# Tuning a nanobody against ribosomal protein uS8

A tryptophan at the very end of the chain was the most distinctive residue of this site on the small ribosomal subunit protein uS8 from Synechocystis sp. Around it lay strands and loops carrying a tyrosine, aliphatic side chains and several polar groups.

Target sequence: MASTDTISDMLTRIRNACAVRHSTTQVPTTKMTLSIAKVLKSEGFIEDYSETGEGINKMLVLTLKYKGKTRQPLINTLQRVSKPGLRVYSPSKKIPRVLGGIGIAIVSTSHGIMTDREARRQGIGGEILCYIW

Starting nanobody (VHH): EVQLVESGGGVVQPGRSLRLSCAASGFSVSDDSMHWVRQAPGKGLEWIGNINSGGDTKYNPSLKSLVTISRDDSTNTLYLQMNSLRAEDTAIYYCARLVIGDDGLATEYWGKGTLVTVSS

Predicted structure:
Amino acid sequence: MASTDTISDMLTRIRNACAVRHSTTQVPTTKMTLSIAKVLKSEGFIEDYSETGEGINKMLVLTLKYKGKTRQPLINTLQRVSKPGLRVYSPSKKIPRVLGGIGIAIVSTSHGIMTDREARRQGIGGEILCYIW
Amino acid sequence: EVQLVESGGGVVQPGRSLRLSCAASGFSVSDDSMHWVRQAPGKGLEWIGNINSGGDTKYNPSLKSLVTISRDDSTNTLYLQMNSLRAEDTAIYYCARLVIGDDGLATEYWGKGTLVTVSS
Repeated sequence: MASTDTISDMLTRIRNACAVRHSTTQVPTTKMTLSIAKVLKSEGFIEDYSETGEGINKMLVLTLKYKGKTRQPLINTLQRVSKPGLRVYSPSKKIPRVLGGIGIAIVSTSHGIMTDREARRQGIGGEILCYIW
Repeated sequence: EVQLVESGGGVVQPGRSLRLSCAASGFSVSDDSMHWVRQAPGKGLEWIGNINSGGDTKYNPSLKSLVTISRDDSTNTLYLQMNSLRAEDTAIYYCARLVIGDDGLATEYWGKGTLVTVSS
């Protein structure tokens, strides 16, 4: 289904590319997808990201991360949390920890897109976009 | 109250197998996603795998061929079967319950852990 939820589209493209062990996948570049990609790279879930194309055709190229001879994806689960029509917000003190810190929650805050750990450190709540582990 | 109690740890020789148990109370092991996680001395947590409410399992790719997660709903117990144990498998092994509520927020319940030492 074509989706107005660009975050769900991004997560689906990553999930599908990992399932077939592609080296890269592309998603439309937006401020949101770029910010999410930065968090994924800094947390070690993807190898790298770069932009290609121009204007409305600008795409974000994500270089996926695999381990071992069988090329097992580093990303195990991508769970969309907040959605259009059912938004999920949390104050900083109640932002969930994912598997004791093994995974992350990506949080949209007034100071940008960041991990649950960084949001708690700054004392800022926000919208829980997804859980990853 | 929700409780998780791991058992079956101990000293085992390299190359041997070991089965860990996690006795659950206050909920059914089939209600939510149940996970095994380990922590080697001086290291961070390492996810081993999970079994979801429908009985489907997923494993850490680096451990997939060495471990099997199962559950027994009649005894309300989660299991971790580990084969071909190596010294690097020495760790405290935890079971954990991950509940994602109707509000989308996650809650986690953890056991105390059971120590497995692989030593020749």

All structures and effects described here came from computation, and none was measured in an experiment. Numbering is sequential along each chain and follows no antibody scheme.

## 1. L105E

In the binder's CDR3, glutamate replaced L105, which rested against target V88 and P96. Predicted affinity fell relative to the starting design. The glutamate could not be placed reliably, so there were no new contacts to interpret, but a charge would probably be costly beside these nonpolar residues.

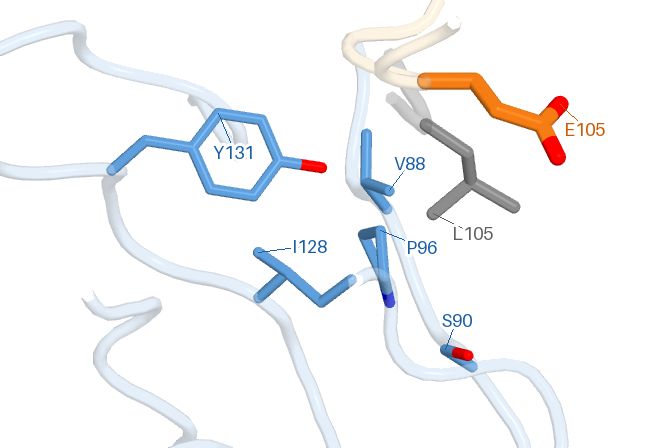
L105E near target V88, P96 and Y131, with the old side chain in gray, the new one in orange and target residues in blue. Each close-up shows one of several predicted models, with close polar atoms joined by dashes; only those that persist from model to model count as bonds in the text.

## 2. G104M

The neighbouring binder residue, G104, hydrogen-bonded to target Y131 through its backbone. Replacing it with methionine left predicted affinity about the same, and the start remained the running best. Methionine kept that bond and reached target V81 and V88, while binder W47 lost contact with target W133. The extra side chain seemed to fit without offering a net benefit.

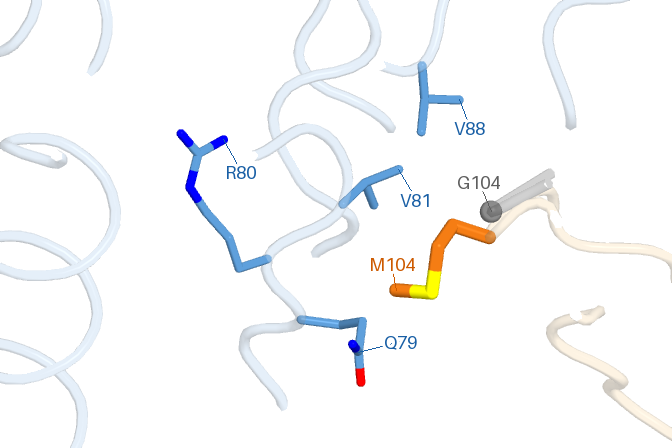
G104M beside target Q79, V81 and V88.

## 3. L105G

Glycine at binder position 105 removed the side chain that lay on target V88 and P96. This replacement was predicted to destabilize the complex. The resulting pose was too uncertain to supply an explanation, although glycine's backbone freedom may have made CDR3 harder to hold in shape.

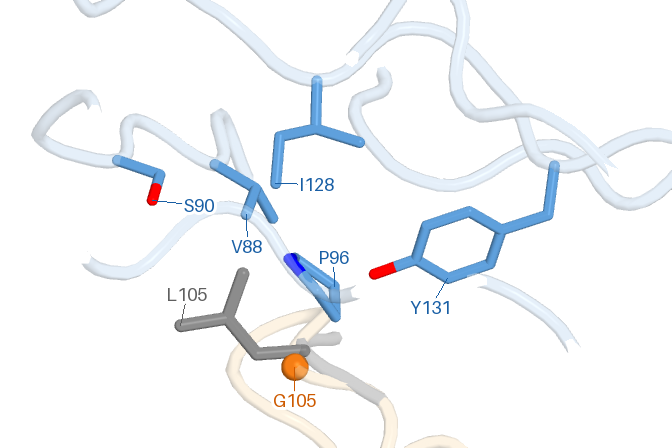
L105G with target V88, S90 and P96.

## 4. K58Y

K58 in the binder's CDR2 hydrogen-bonded to target T77 and the backbone of N76. With tyrosine in its place, predicted affinity fell. The ring leaned on N76 but made neither bond. Binder W47 also lost its packing on target N76 and W133, and binder P61 left target Q72. Gains elsewhere, including a backbone bond from binder Y59 to Q72, apparently did not compensate. Lysine's flexible reach and donor tip probably suited this polar edge better.

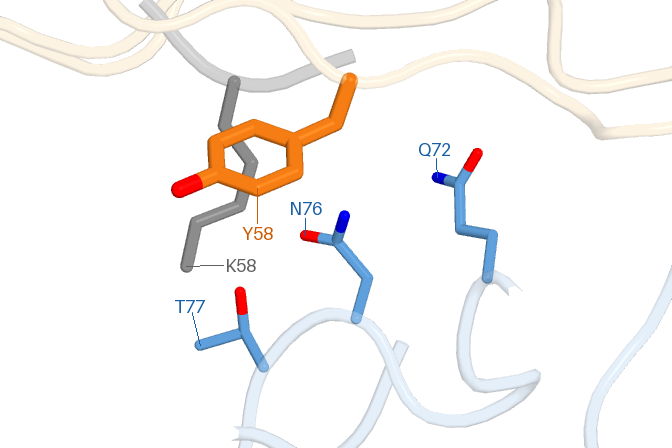
K58Y next to target Q72, N76 and T77.

## 5. A106L

Leucine replaced A106 in CDR3, where the small alanine touched target P96 and Y131 and made a backbone hydrogen bond to Y131. Predicted affinity rose, and this design became the running best.

Leucine preserved those interactions and extended to target V98, while binder W47 and L98 both gained contact with target L99. The larger aliphatic group likely filled nonpolar space that alanine had left open, shielding more of it from water.

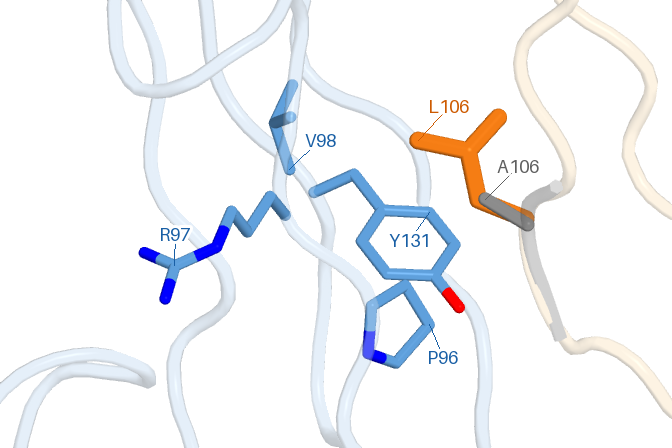
A106L among target P96, V98 and Y131.

## 6. K58H

In the A106L design, binder K58 still hydrogen-bonded to the backbone of target N76. Histidine here was predicted to destabilize the complex and was not kept. It only grazed N76, and the bond disappeared. As with tyrosine, a stiff ring seemed unable to put a donor where lysine's long chain could.

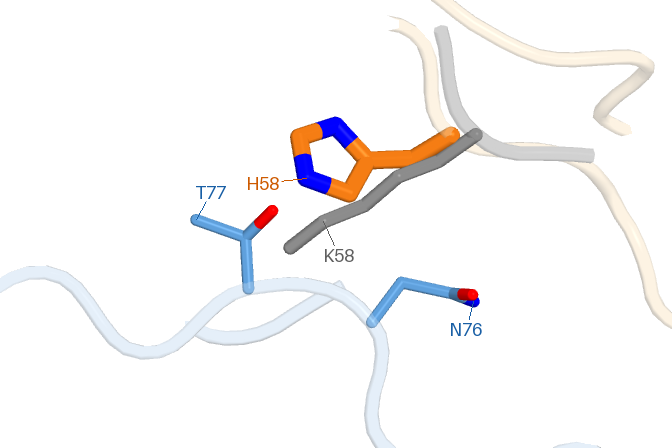
K58H alongside target N76 and T77.

## 7. L106P

Proline replaced binder L106, which contacted target P96, V98 and Y131 and bonded to Y131 through its backbone. Predicted affinity fell below that of the running best. Proline still touched P96 and Y131 but lost V98 and the hydrogen bond, and packing thinned elsewhere, including between binder E108 and target V98. Its ring has little reach, removes the backbone NH and restricts the loop's shape, any of which could have contributed.

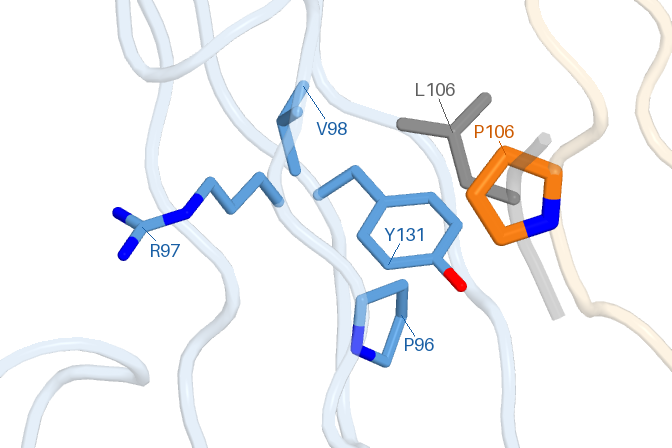
L106P with target P96, V98 and Y131.

## 8. L106W

The same leucine, seated against target P96, V98 and Y131, was exchanged for tryptophan. The model predicted a less stable complex, so leucine stayed.

Tryptophan retained P96, Y131 and the backbone bond but traded V98 for target W133. Binder D103 gained a salt bridge to target K94. However, binder H35 came off W133, binder W47 came off target I102, and binder K58 lost its bond to target N76. The bulky ring probably shifted the interface, giving up more than it gained.

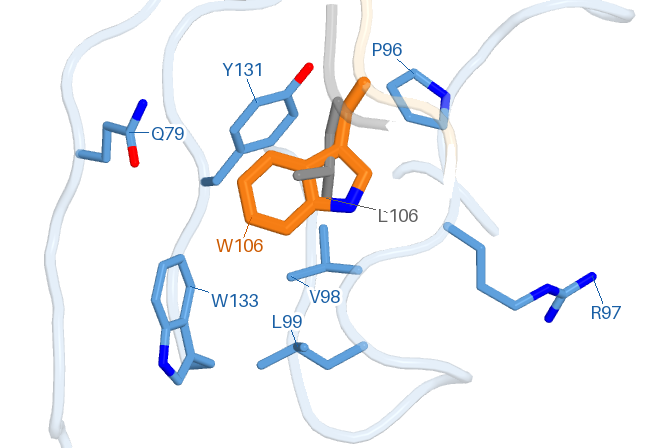
L106W amid target P96, V98, Y131 and W133.

## 9. L98M

Methionine replaced L98 in the binder's CDR3, which in the running best lay against target L99. Predicted affinity rose slightly, and the replacement was carried forward with A106L. Methionine touched both L99 and target W133. Its unbranched, flexible chain may have spanned the two more easily, and sulfur generally sits well against aromatic rings.

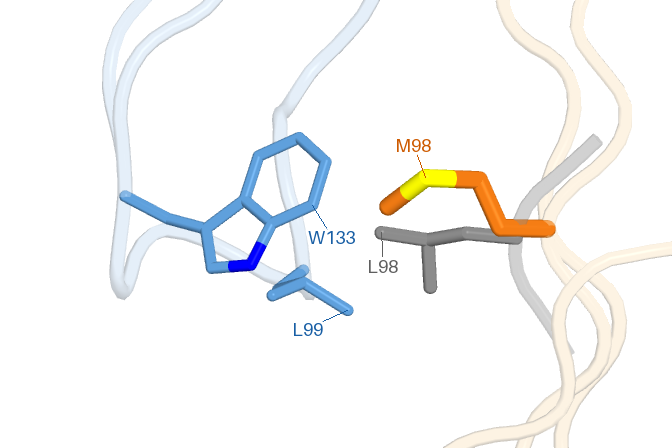
L98M beside target L99 and W133.

## 10. L106P

Proline was introduced at binder position 106 in the A106L+L98M design, where leucine touched target P96 and Y131 and held its backbone bond to Y131. Predicted affinity fell sharply.

The local packing survived, but the bond did not. Binder I100 lost target Q79 and Y131, binder K58 lost its bond to target N76, and binder K64 came close to target R21, another positive charge. These scattered changes suggested that proline disturbed how the whole nanobody sat.

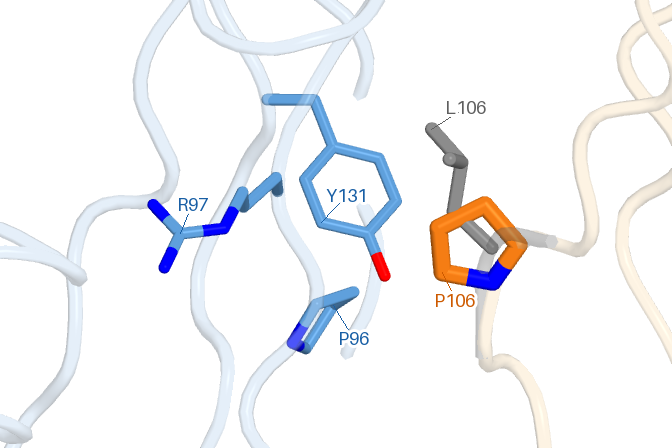
L106P near target P96, R97 and Y131.

## 11. L105S

Small, polar serine replaced binder L105 at its contact with target V88 and P96. Predicted affinity was essentially unchanged, and the running best kept leucine.

Serine merely brushed target Y131. Binder L106 lost its backbone bond to Y131 and some other packing slipped, while binder K64 gained a hydrogen bond and packing with target T70, perhaps in compensation. Leucine's contacts thus looked dispensable, pointing to charge and flexibility as the likelier problems with glutamate and glycine. The result also suggested that the missing backbone bond alone did not explain proline's cost at 106.

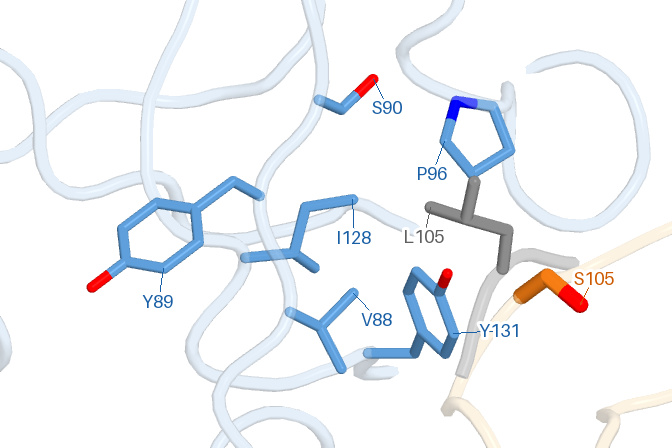
L105S with target V88, P96 and Y131.

## 12. N52D

Binder N52 in CDR2 had no lasting contact with the target. Changing it to aspartate was predicted neither to stabilize nor to destabilize the complex appreciably, and it was not retained. Aspartate found no partner either, so its charge presumably stayed in solvent.

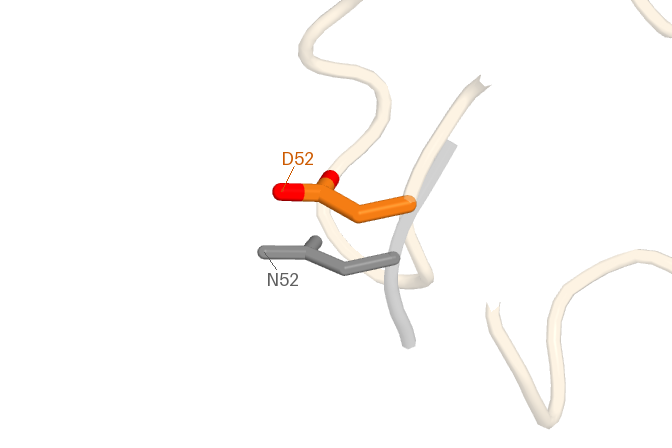
N52D, with no target residue close enough to be drawn.

## 13. S28G

Glycine replaced S28, a CDR1 residue that did not consistently touch the target. Predicted affinity held about level, leaving the running best as it was. Glycine also stayed clear of the target, and new packing of binder K58 on target N76 and binder P61 on target L74 brought no evident benefit. The position was probably too remote to matter much.

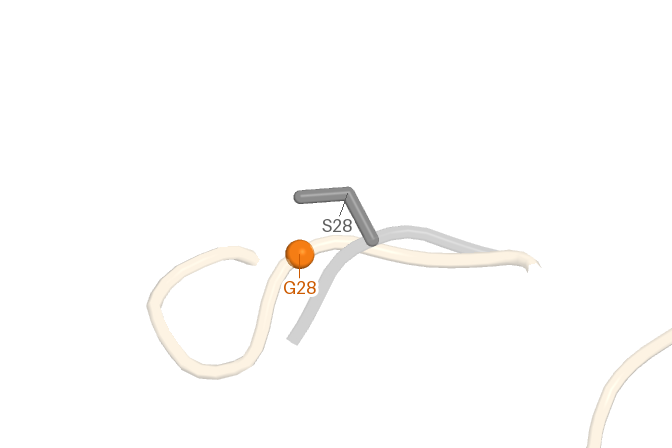
S28G, with no target residue within drawing range.

## 14. Y59N

Asparagine replaced Y59 in the binder's CDR2, which made only glancing contact with target N76. The replacement was predicted to stabilize the complex slightly and joined the running best. N59 formed a backbone hydrogen bond to target Q72. Tyrosine had made such a bond in the K58Y variant, so asparagine's effect was probably indirect, perhaps letting the main chain settle closer to Q72.

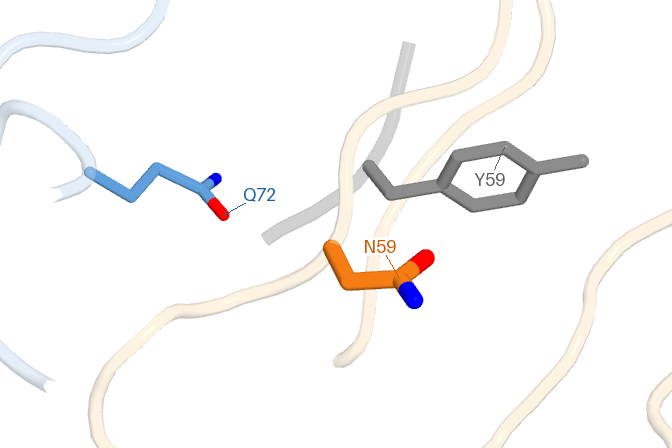
Y59N next to target Q72.

## 15. H35M

H35 in the binder's CDR1 sat against target L99 and W133. When methionine took its place, predicted affinity fell, so histidine was retained. Methionine touched the same residues, and binder N50 gained a hydrogen bond to target N76, but binder W47 lost W133. That loss had been tolerated with G104M, so the contacts did not fully explain the outcome. Histidine's flat ring may simply have fitted better.

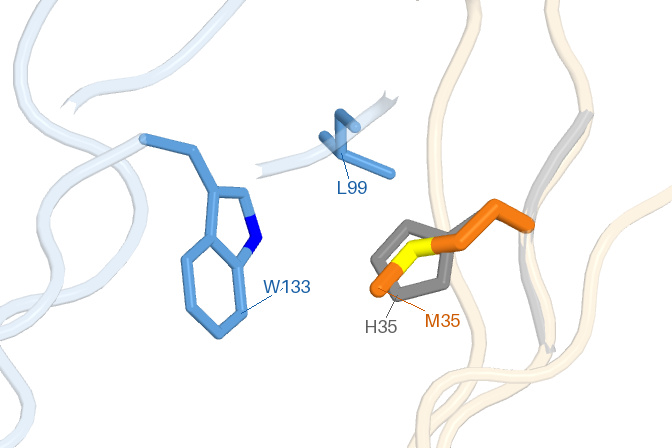
H35M beside target L99 and W133.

## The final design

The overall best was Y59N+L98M+A106L. Its predicted affinity was far above that of the start, although the modelled interface carried only moderate confidence.

Final sequence: EVQLVESGGGVVQPGRSLRLSCAASGFSVSDDSMHWVRQAPGKGLEWIGNINSGGDTKNNPSLKSLVTISRDDSTNTLYLQMNSLRAEDTAIYYCARMVIGDDGLLTEYWGKGTLVTVSS

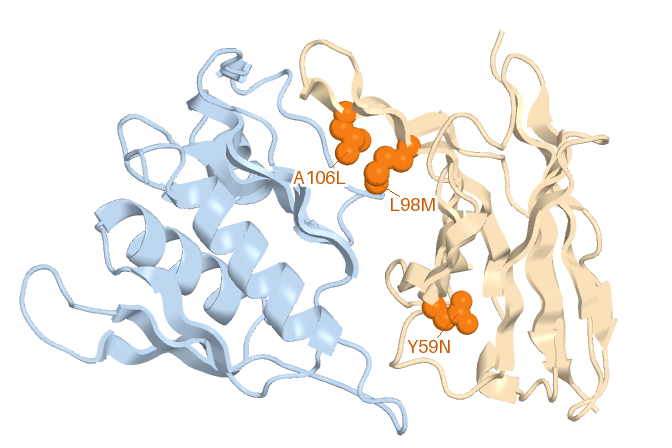
The whole final complex, with the target in pale blue, the binder in pale orange and the side chains that differ from the start as orange spheres.

## What this target wants from a binder

The predictions favored well-fitted nonpolar cover over target P96, V98, L99, I102, Y131 and W133. That meant a medium-sized aliphatic residue, leucine, at binder position 106, a slight preference for flexible methionine at 98, and histidine over methionine at 35. Binder framework residues V37, L45, W47 and W110 completed the cover, and binder E108 hydrogen-bonded to the backbone of target L99 and G100, though none of these was varied.

At the polar edge, the predictions favored a long donor, lysine, at binder position 58 to reach target N76, and more mildly asparagine at 59, whose backbone met target Q72. Binder positions 28, 52 and 104 tolerated the replacements tried, and 105 accepted serine. The choices to avoid, by these predictions, were proline or tryptophan at 106, aromatic rings at 58, and glutamate or glycine at 105.